User: A tyrosine sits on a helix beside a strand in my target, a glutaredoxin family protein from Candidatus Saccharibacteria. How does this nanobody meet that site?

Target: MNAAKNITVYTTSSCAYCVMVKKWLSAKGRMFQEVNLDDAPNERQRLYQMSGQLTVPVTVVSDASGRQDITVGWNPAKLAAALAD

Starting nanobody: EVQLAESGGGLVEPGGSLRLSCAASGRTSSIQSMGWGRQAPGKQRELVATITRDGEIFYVDSVKGRFTISRDNAKNTVYLQMNSLKPEDTAVYYCNAVQDLGGGQYRRSWGQGTQVTVSS

Structure prediction before any mutation:
Amino acid sequence: MNAAKNITVYTTSSCAYCVMVKKWLSAKGRMFQEVNLDDAPNERQRLYQMSGQLTVPVTVVSDASGRQDITVGWNPAKLAAALAD
Amino acid sequence: EVQLAESGGGLVEPGGSLRLSCAASGRTSSIQSMGWGRQAPGKQRELVATITRDGEIFYVDSVKGRFTISRDNAKNTVYLQMNSLKPEDTAVYYCNAVQDLGGGQYRRSWGQGTQVTVSS
Repeated sequence: MNAAKNITVYTTSSCAYCVMVKKWLSAKGRMFQEVNLDDAPNERQRLYQMSGQLTVPVTVVSDASGRQDITVGWNPAKLAAALAD
Repeated sequence: EVQLAESGGGLVEPGGSLRLSCAASGRTSSIQSMGWGRQAPGKQRELVATITRDGEIFYVDSVKGRFTISRDNAKNTVYLQMNSLKPEDTAVYYCNAVQDLGGGQYRRSWGQGTQVTVSS
């Protein structure tokens, strides 16, 4: 079991890099919550508050203390670093 | 890294006011937003107010018109002026900051919290 970290991926319906992030996480055996901004437009403000921009994918890795590591875009090296124990 | 120190919590009667302060120290030049969240017992933490580096401000609907976030740029300090307080505002209030780490990486960090209790 990989750590108590929670993973949320912000996506849109027409987003190739979002598919890559989701496939990468699944290949690593990681469960994640998906927030599709086309279905939840109020979440766009939350995304902007986190990263100052609205581009997806955005992957949020939260630890037990509430600290969040936020990766914008498809970046497997940074995603792997955020997931490391 | 960034450290956050909250102050200004306390016990207040309904309708009263409190002013929270949060001072950031450490690598403060990387901060792209600061703000406040709160967590009542048995509930999830919620963002309450955020001010960005460019001055854009966001509030959760339940506090609009009653709470005001502001920033002292010289001191890397944000304030939350809480007016017309209600018992449902009772919570631990946590300062947070989001750092821009470069290369599309951001980090949200939280302070230790300050208790606000609104009761008769």

Expert: Every structure and binding effect here is computed, not measured. Numbering runs sequentially along each chain.

The binder's CDR3 lies along the strand, with G104, Y106 and R108 pairing backbone to backbone with target V72, I70 and Q68. On the helix, binder F58 in CDR2 rests against that tyrosine, target Y48, and its neighbours Q45 and Q49.

User: The first trial makes the binder replacements T50→Y and R107→F. What happens?

Expert: T50 hydrogen-bonds to target Q49, while R107 forms a salt bridge with target D69 and lies against the like-charged R67. The pair is predicted to diminish binding greatly. No reliable pose emerges, so the lost salt bridge and crowding at position 50 are only possible causes.

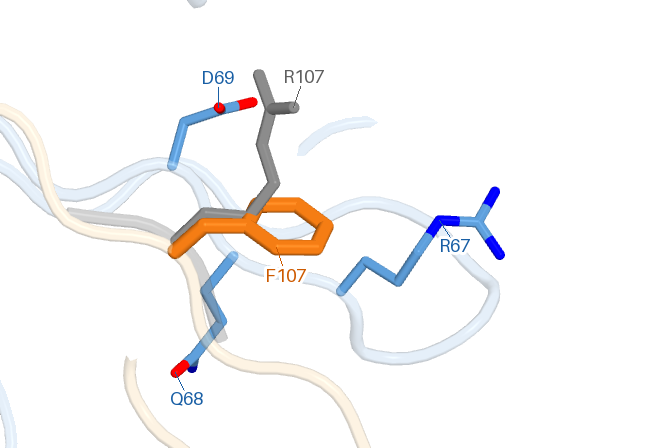
R107→F near target R67, Q68 and D69, with the old side chain gray, the new one orange and target residues blue. Only one of the repeated predictions is pictured each time, with dashes for its possible hydrogen bonds; the text goes by what most predictions agree on, which may be fewer bonds.

User: What about Q32→Y with V98→I?

Expert: Q32 in CDR1 hydrogen-bonds to the backbone of target M50, and V98 in CDR3 grazes target Q49 and M50. The modelled interaction gets stronger, making this the template for further replacements. Y32 bonds to the backbone of target Y48 and rests on G52, while I98 packs against target M50. Both larger side chains probably fill space at the helix end, though their contributions cannot be separated.

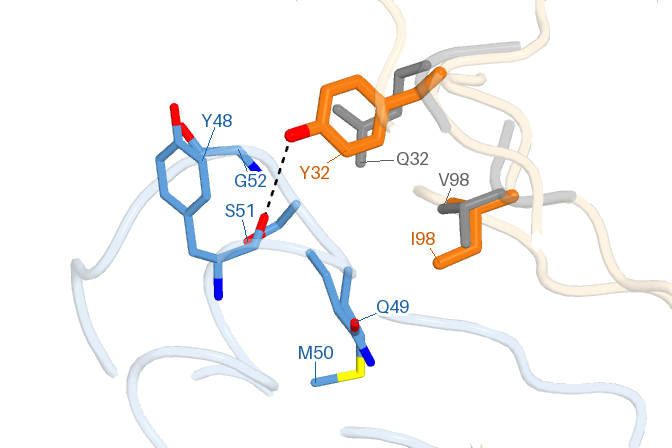
Q32→Y and V98→I beside target Y48 through G52.

User: And S33→Y with Y106→W?

Expert: S33 in CDR1 brushes target Q49. Y106 nestles against target S51, I70 and V72 and hydrogen-bonds to the S51 backbone. Predicted binding diminishes sharply, with no dependable pose. Either larger side chain might fit poorly.

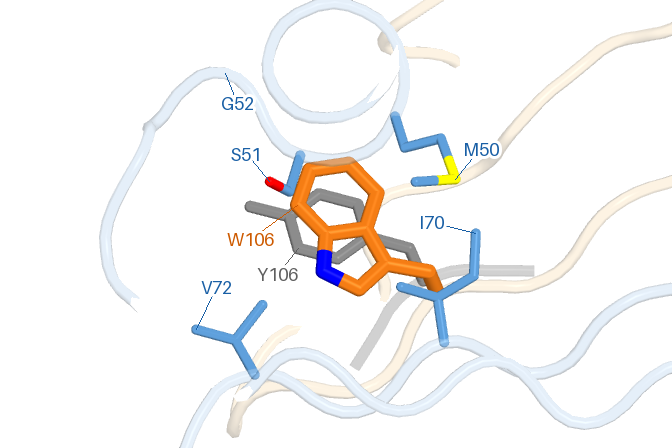
Y106→W laid onto the template's pose, near target S51, I70 and V72.

User: How do Y32→F and F58→G fare?

Expert: Y32 bonds to the backbone of target Y48, and F58 covers target Q45, Y48 and Q49. The modelled interaction is about as strong as before, so the template stays. F32 keeps its contact with target G52 but loses the hydrogen bond, and G58 hardly reaches the helix. The contacts do not explain why these losses cost so little.

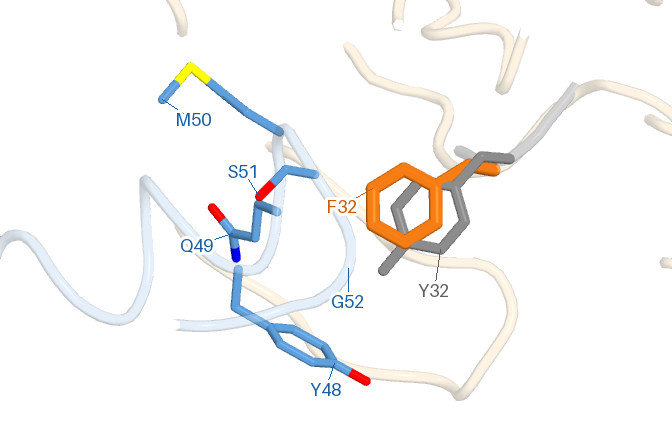
Y32→F beside target Y48 through G52.

User: What comes of F58→Y with R107→N?

Expert: F58 lies on the target helix, and R107 pairs with target D69. Together the replacements make the modelled interaction much weaker, and the binder's placement becomes uncertain. Since removing the ring at 58 is tolerated in the previous trial, losing the arginine is a plausible cause, though the added hydroxyl could also matter.

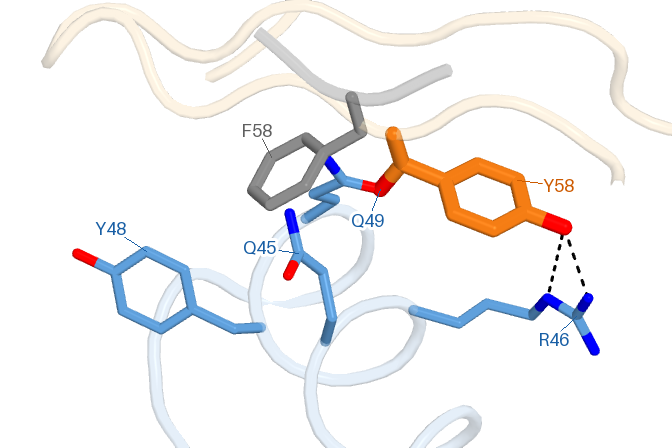
F58→Y near target Q45, Y48 and Q49.

User: Suppose the replacements are T50→D and Y106→S.

Expert: In this template T50 only skims target Q49, while Y106 spans target S51, I70 and V72. The combination is expected to diminish binding severely, and it yields no trustworthy pose. Serine cannot fill the ring's space, and aspartate may bring an unpartnered charge to the interface.

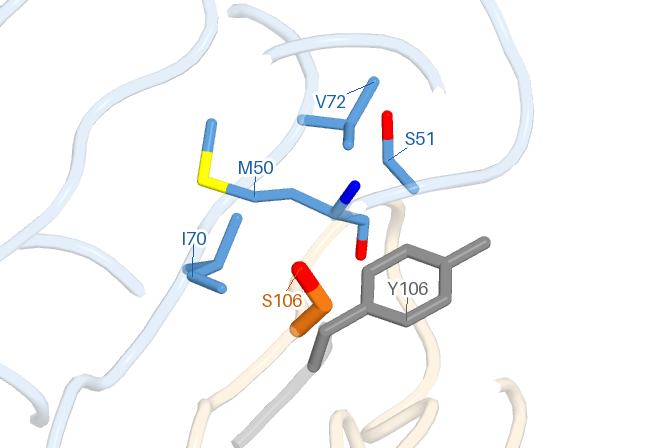
Y106→S laid onto the template's pose, near target S51, I70 and V72.

User: What does F58→R do alone?

Expert: It replaces the ring touching target Q45, Y48 and Q49, and the modelled interaction gets far weaker. The binder shifts, with R58 bonding to the backbone of target W74 and touching N75. A long, charged side chain seems to suit the original helix patch less than having no side chain does.

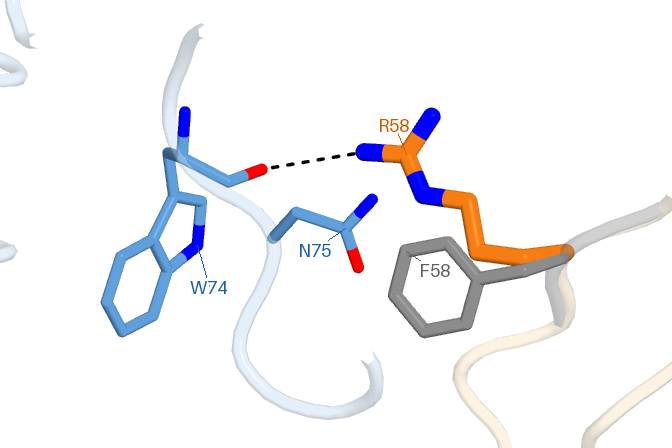
F58→R near target W74 and N75, with the old binder laid onto the new pose.

User: And T50→Y with G104→L?

Expert: T50 lightly touches target Q49, and G104 pairs with the backbone of target V72. Binding is predicted to diminish steeply, with no convincing pose. Leucine may disturb a loop shape that glycine allows, but T50→Y also features in the first trial's loss, so its bulk is suspect too.

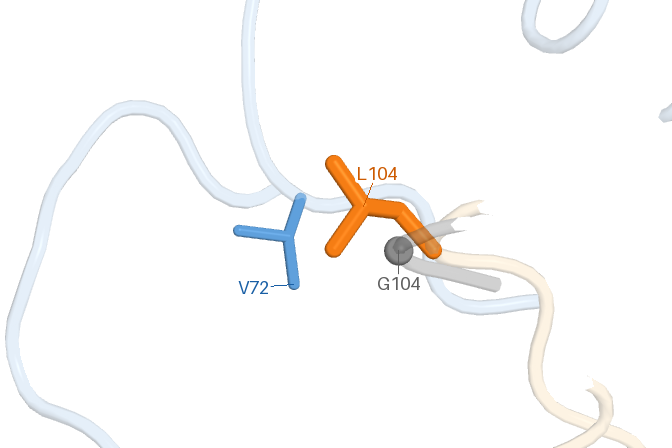
G104→L laid onto the template's pose, beside target V72.

User: What about S33→G?

Expert: S33 makes only glancing contact with target Q49. The modelled interaction gets weaker, and G33 has no lasting contact with the target. So small a contact explains little; glycine may loosen CDR1 next to Y32.

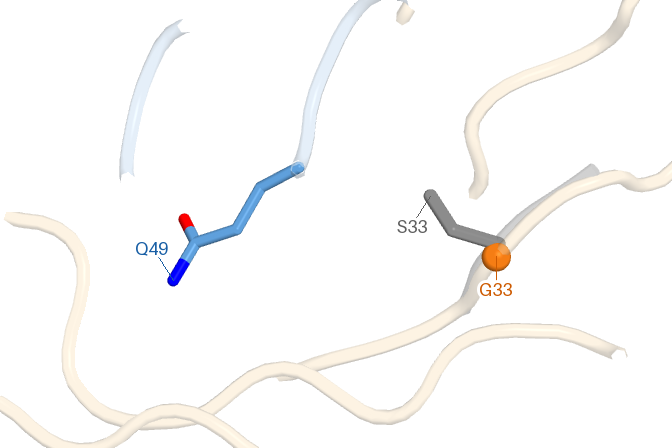
S33→G beside target Q49.

User: How about Y32→N with R108→I?

Expert: Y32 meets target Y48 and G52, while R108 holds target Q68 through backbone pairing, another hydrogen bond and packing. This trial greatly diminishes predicted binding and leaves the pose unresolved. Asparagine probably lacks the ring's reach, and isoleucine has no side-chain group for hydrogen bonding.

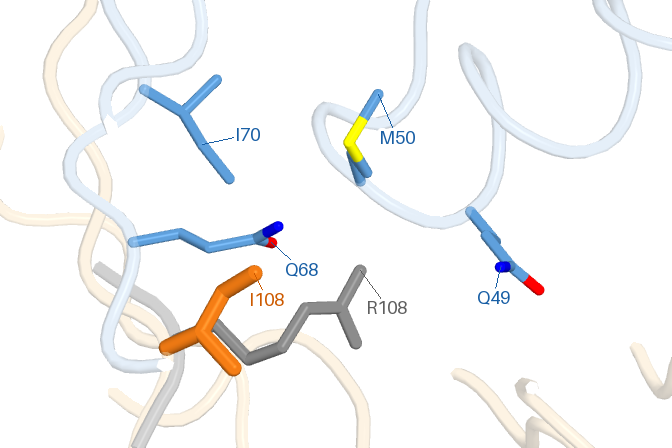
R108→I laid onto the template's pose, near target M50, Q68 and I70.

User: What follows from T52→L?

Expert: T52 in CDR2 has no consistent contact with the target. The replacement is predicted to boost binding and joins the template. L52 packs against target Y48, and binder E56 gains a hydrogen bond to the same tyrosine. Leucine likely gives the ring a nonpolar surface to rest on, perhaps steadying it for that bond.

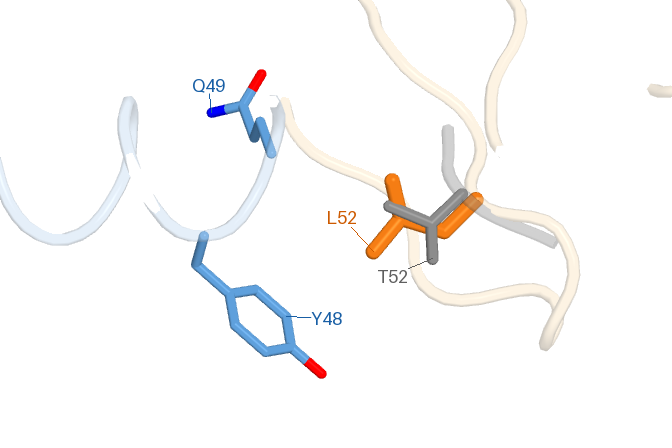
T52→L beside target Y48 and Q49.

User: And T50→P?

Expert: In the new template, T50 hydrogen-bonds to target Q49. With proline, the modelled interaction weakens. P50 packs against that glutamine but has no hydroxyl to bond with it, and may also strain the binder's own strand.

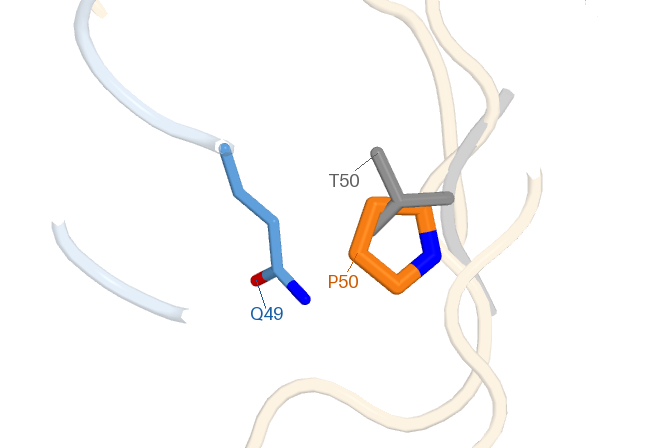
T50→P beside target Q49.

User: What happens with Y106→N and R107→L?

Expert: Y106 touches target S51, I70 and V72, and R107 touches target R67 and D69. The modelled interaction becomes far weaker. Neither new residue keeps a stable contact, and the pose moves. Binder Y32 also loses a bond to the backbone of target G52, and binder F58 leaves target Y48, suggesting that this part of CDR3 positions the other loops.

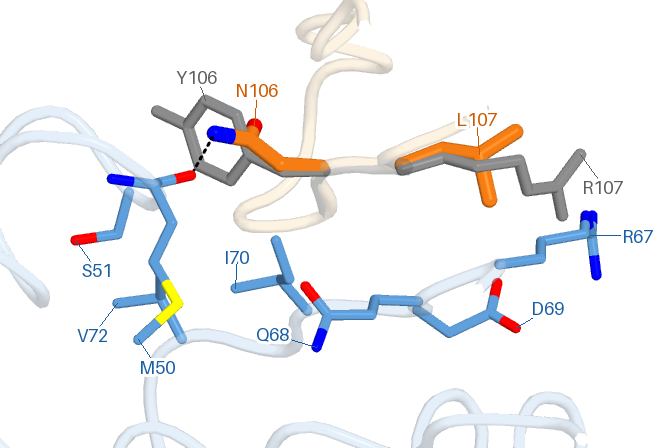
Y106→N and R107→L near target S51, R67, D69 and I70.

User: And L52→F with F58→I?

Expert: Both old residues lean on target Y48, with F58 also reaching target Q45 and Q49. The pair is predicted to diminish binding substantially. I58 keeps those partners, F52 touches target Y48 and Q49, and binder L47 gains contact with Q49. However, binder Y32 loses its bond to the Y48 backbone. The reshaped patch may fit less well despite its added contacts.

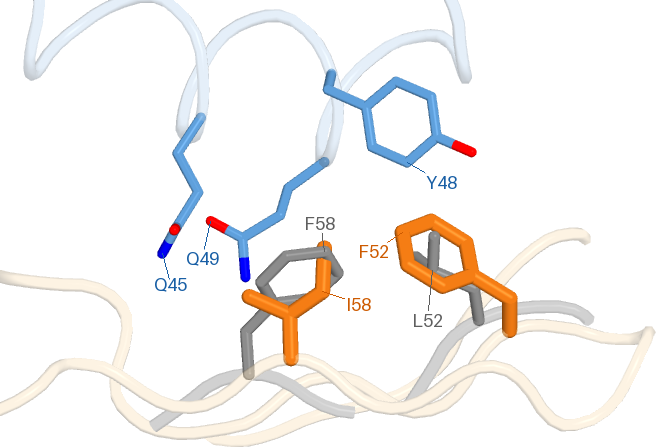
L52→F and F58→I against target Q45, Y48 and Q49.

User: What do Y106→M and R108→L do?

Expert: Besides pairing with the strand, Y106 bonds to the backbone of target S51, and R108 to target Q68. The modelled interaction gets much weaker. Backbone pairing survives, but both additional bonds disappear, as does packing between binder 106 and target V72, and between binder Q105 and target T71. Strand pairing apparently needs support from the side chains.

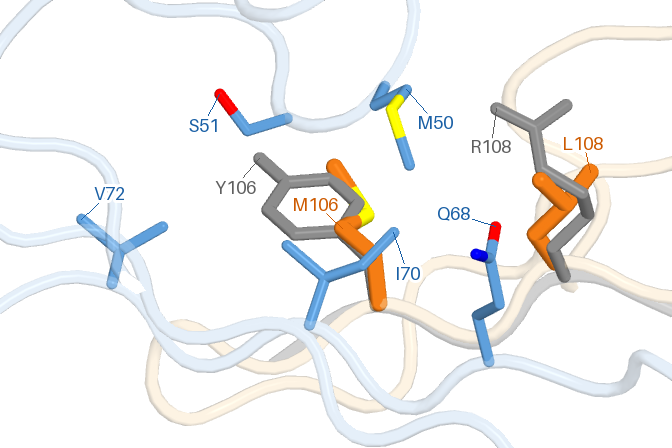
Y106→M and R108→L near target S51, Q68, I70 and V72.

User: How does S33→K fare with Y106→W?

Expert: S33 sits just within reach of target Q49, and Y106 lies between target S51 and the strand. Predicted binding diminishes heavily, without a credible pose. Both trials containing W106 end this way, which hints that tryptophan fits badly, but both also enlarge position 33.

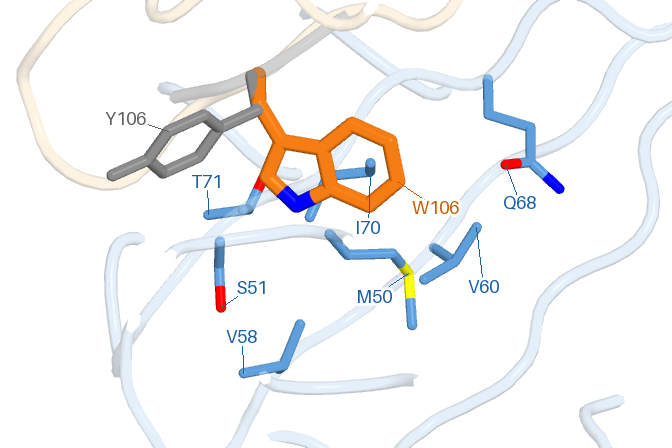
Y106→W laid onto the template's pose, near target M50, S51 and I70.

User: What about E56→F?

Expert: E56 in CDR2 hydrogen-bonds to target Y48. Replacing it makes the modelled interaction far weaker. F56 packs against the tyrosine but cannot form that bond, so this position seems to need a polar partner for the hydroxyl.

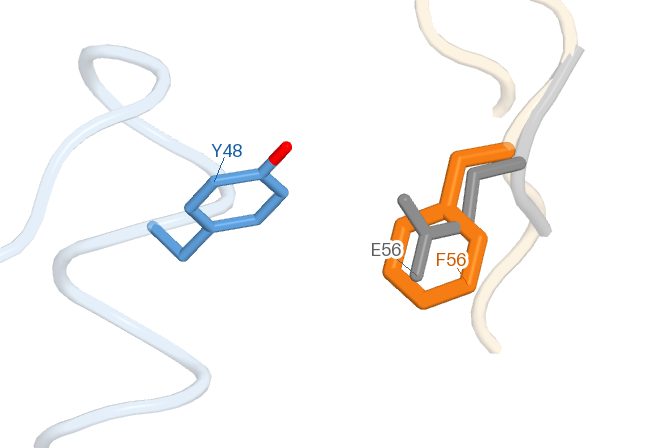
E56→F beside target Y48.

User: And Y106→R?

Expert: Y106 packs against target S51, I70 and V72 and bonds to the S51 backbone. Arginine is predicted to diminish binding. R106 retains the strand pairing and touches target S51 and I70, but loses the S51 bond and the V72 contact. Its long chain probably mimics the ring only partly.

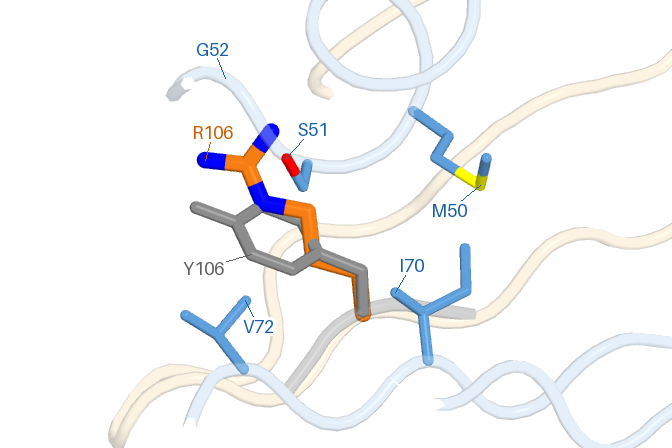
Y106→R near target S51, I70 and V72.

User: Which design comes out best overall?

Expert: The template carrying Q32→Y, T52→L and V98→I, whose modelled interaction is far stronger than the starting design's and whose interface is confidently predicted.

Final nanobody: EVQLAESGGGLVEPGGSLRLSCAASGRTSSIYSMGWGRQAPGKQRELVATILRDGEIFYVDSVKGRFTISRDNAKNTVYLQMNSLKPEDTAVYYCNAIQDLGGGQYRRSWGQGTQVTVSS

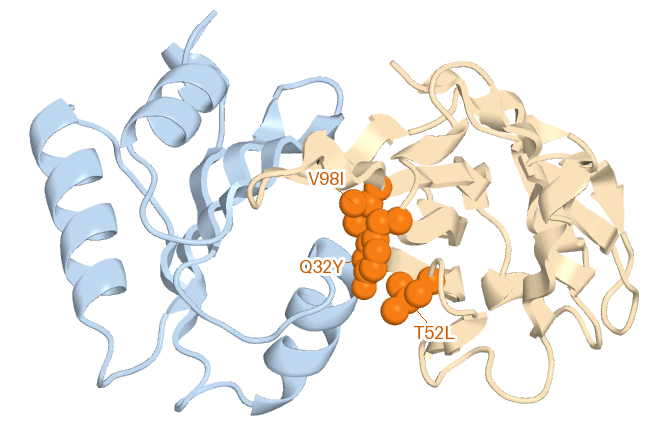
The whole final complex, with the target pale blue, the binder pale orange and side chains that differ from the start as orange spheres.

User: So what does this target want from a binder?

Expert: Along the strand, the predictions favor backbone pairing from binder G104, Y106 and R108. Tyrosine suits position 106, where it combines packing with a bond to target S51. They also favor keeping R107 for target D69 and R108 for target Q68, although neither arginine is replaced alone.

On the helix, they favor surrounding target Y48 with a nonpolar leucine at binder 52 and a hydrogen-bonding glutamate at 56, while a small hydroxyl-bearing residue at 50 meets target Q49. An aromatic residue at binder 32, together with isoleucine at 98, covers target M50 through G52. Binder F58 fits, though its ring appears dispensable in one paired trial.

The predictions disfavor arginine at binder 58 or 106, proline at 50, glycine at 33 and, less certainly, bulky residues at 33, 50 or 104. They favor adding nonpolar contact where a side chain falls short of the target, while keeping the hydrogen bonds around it.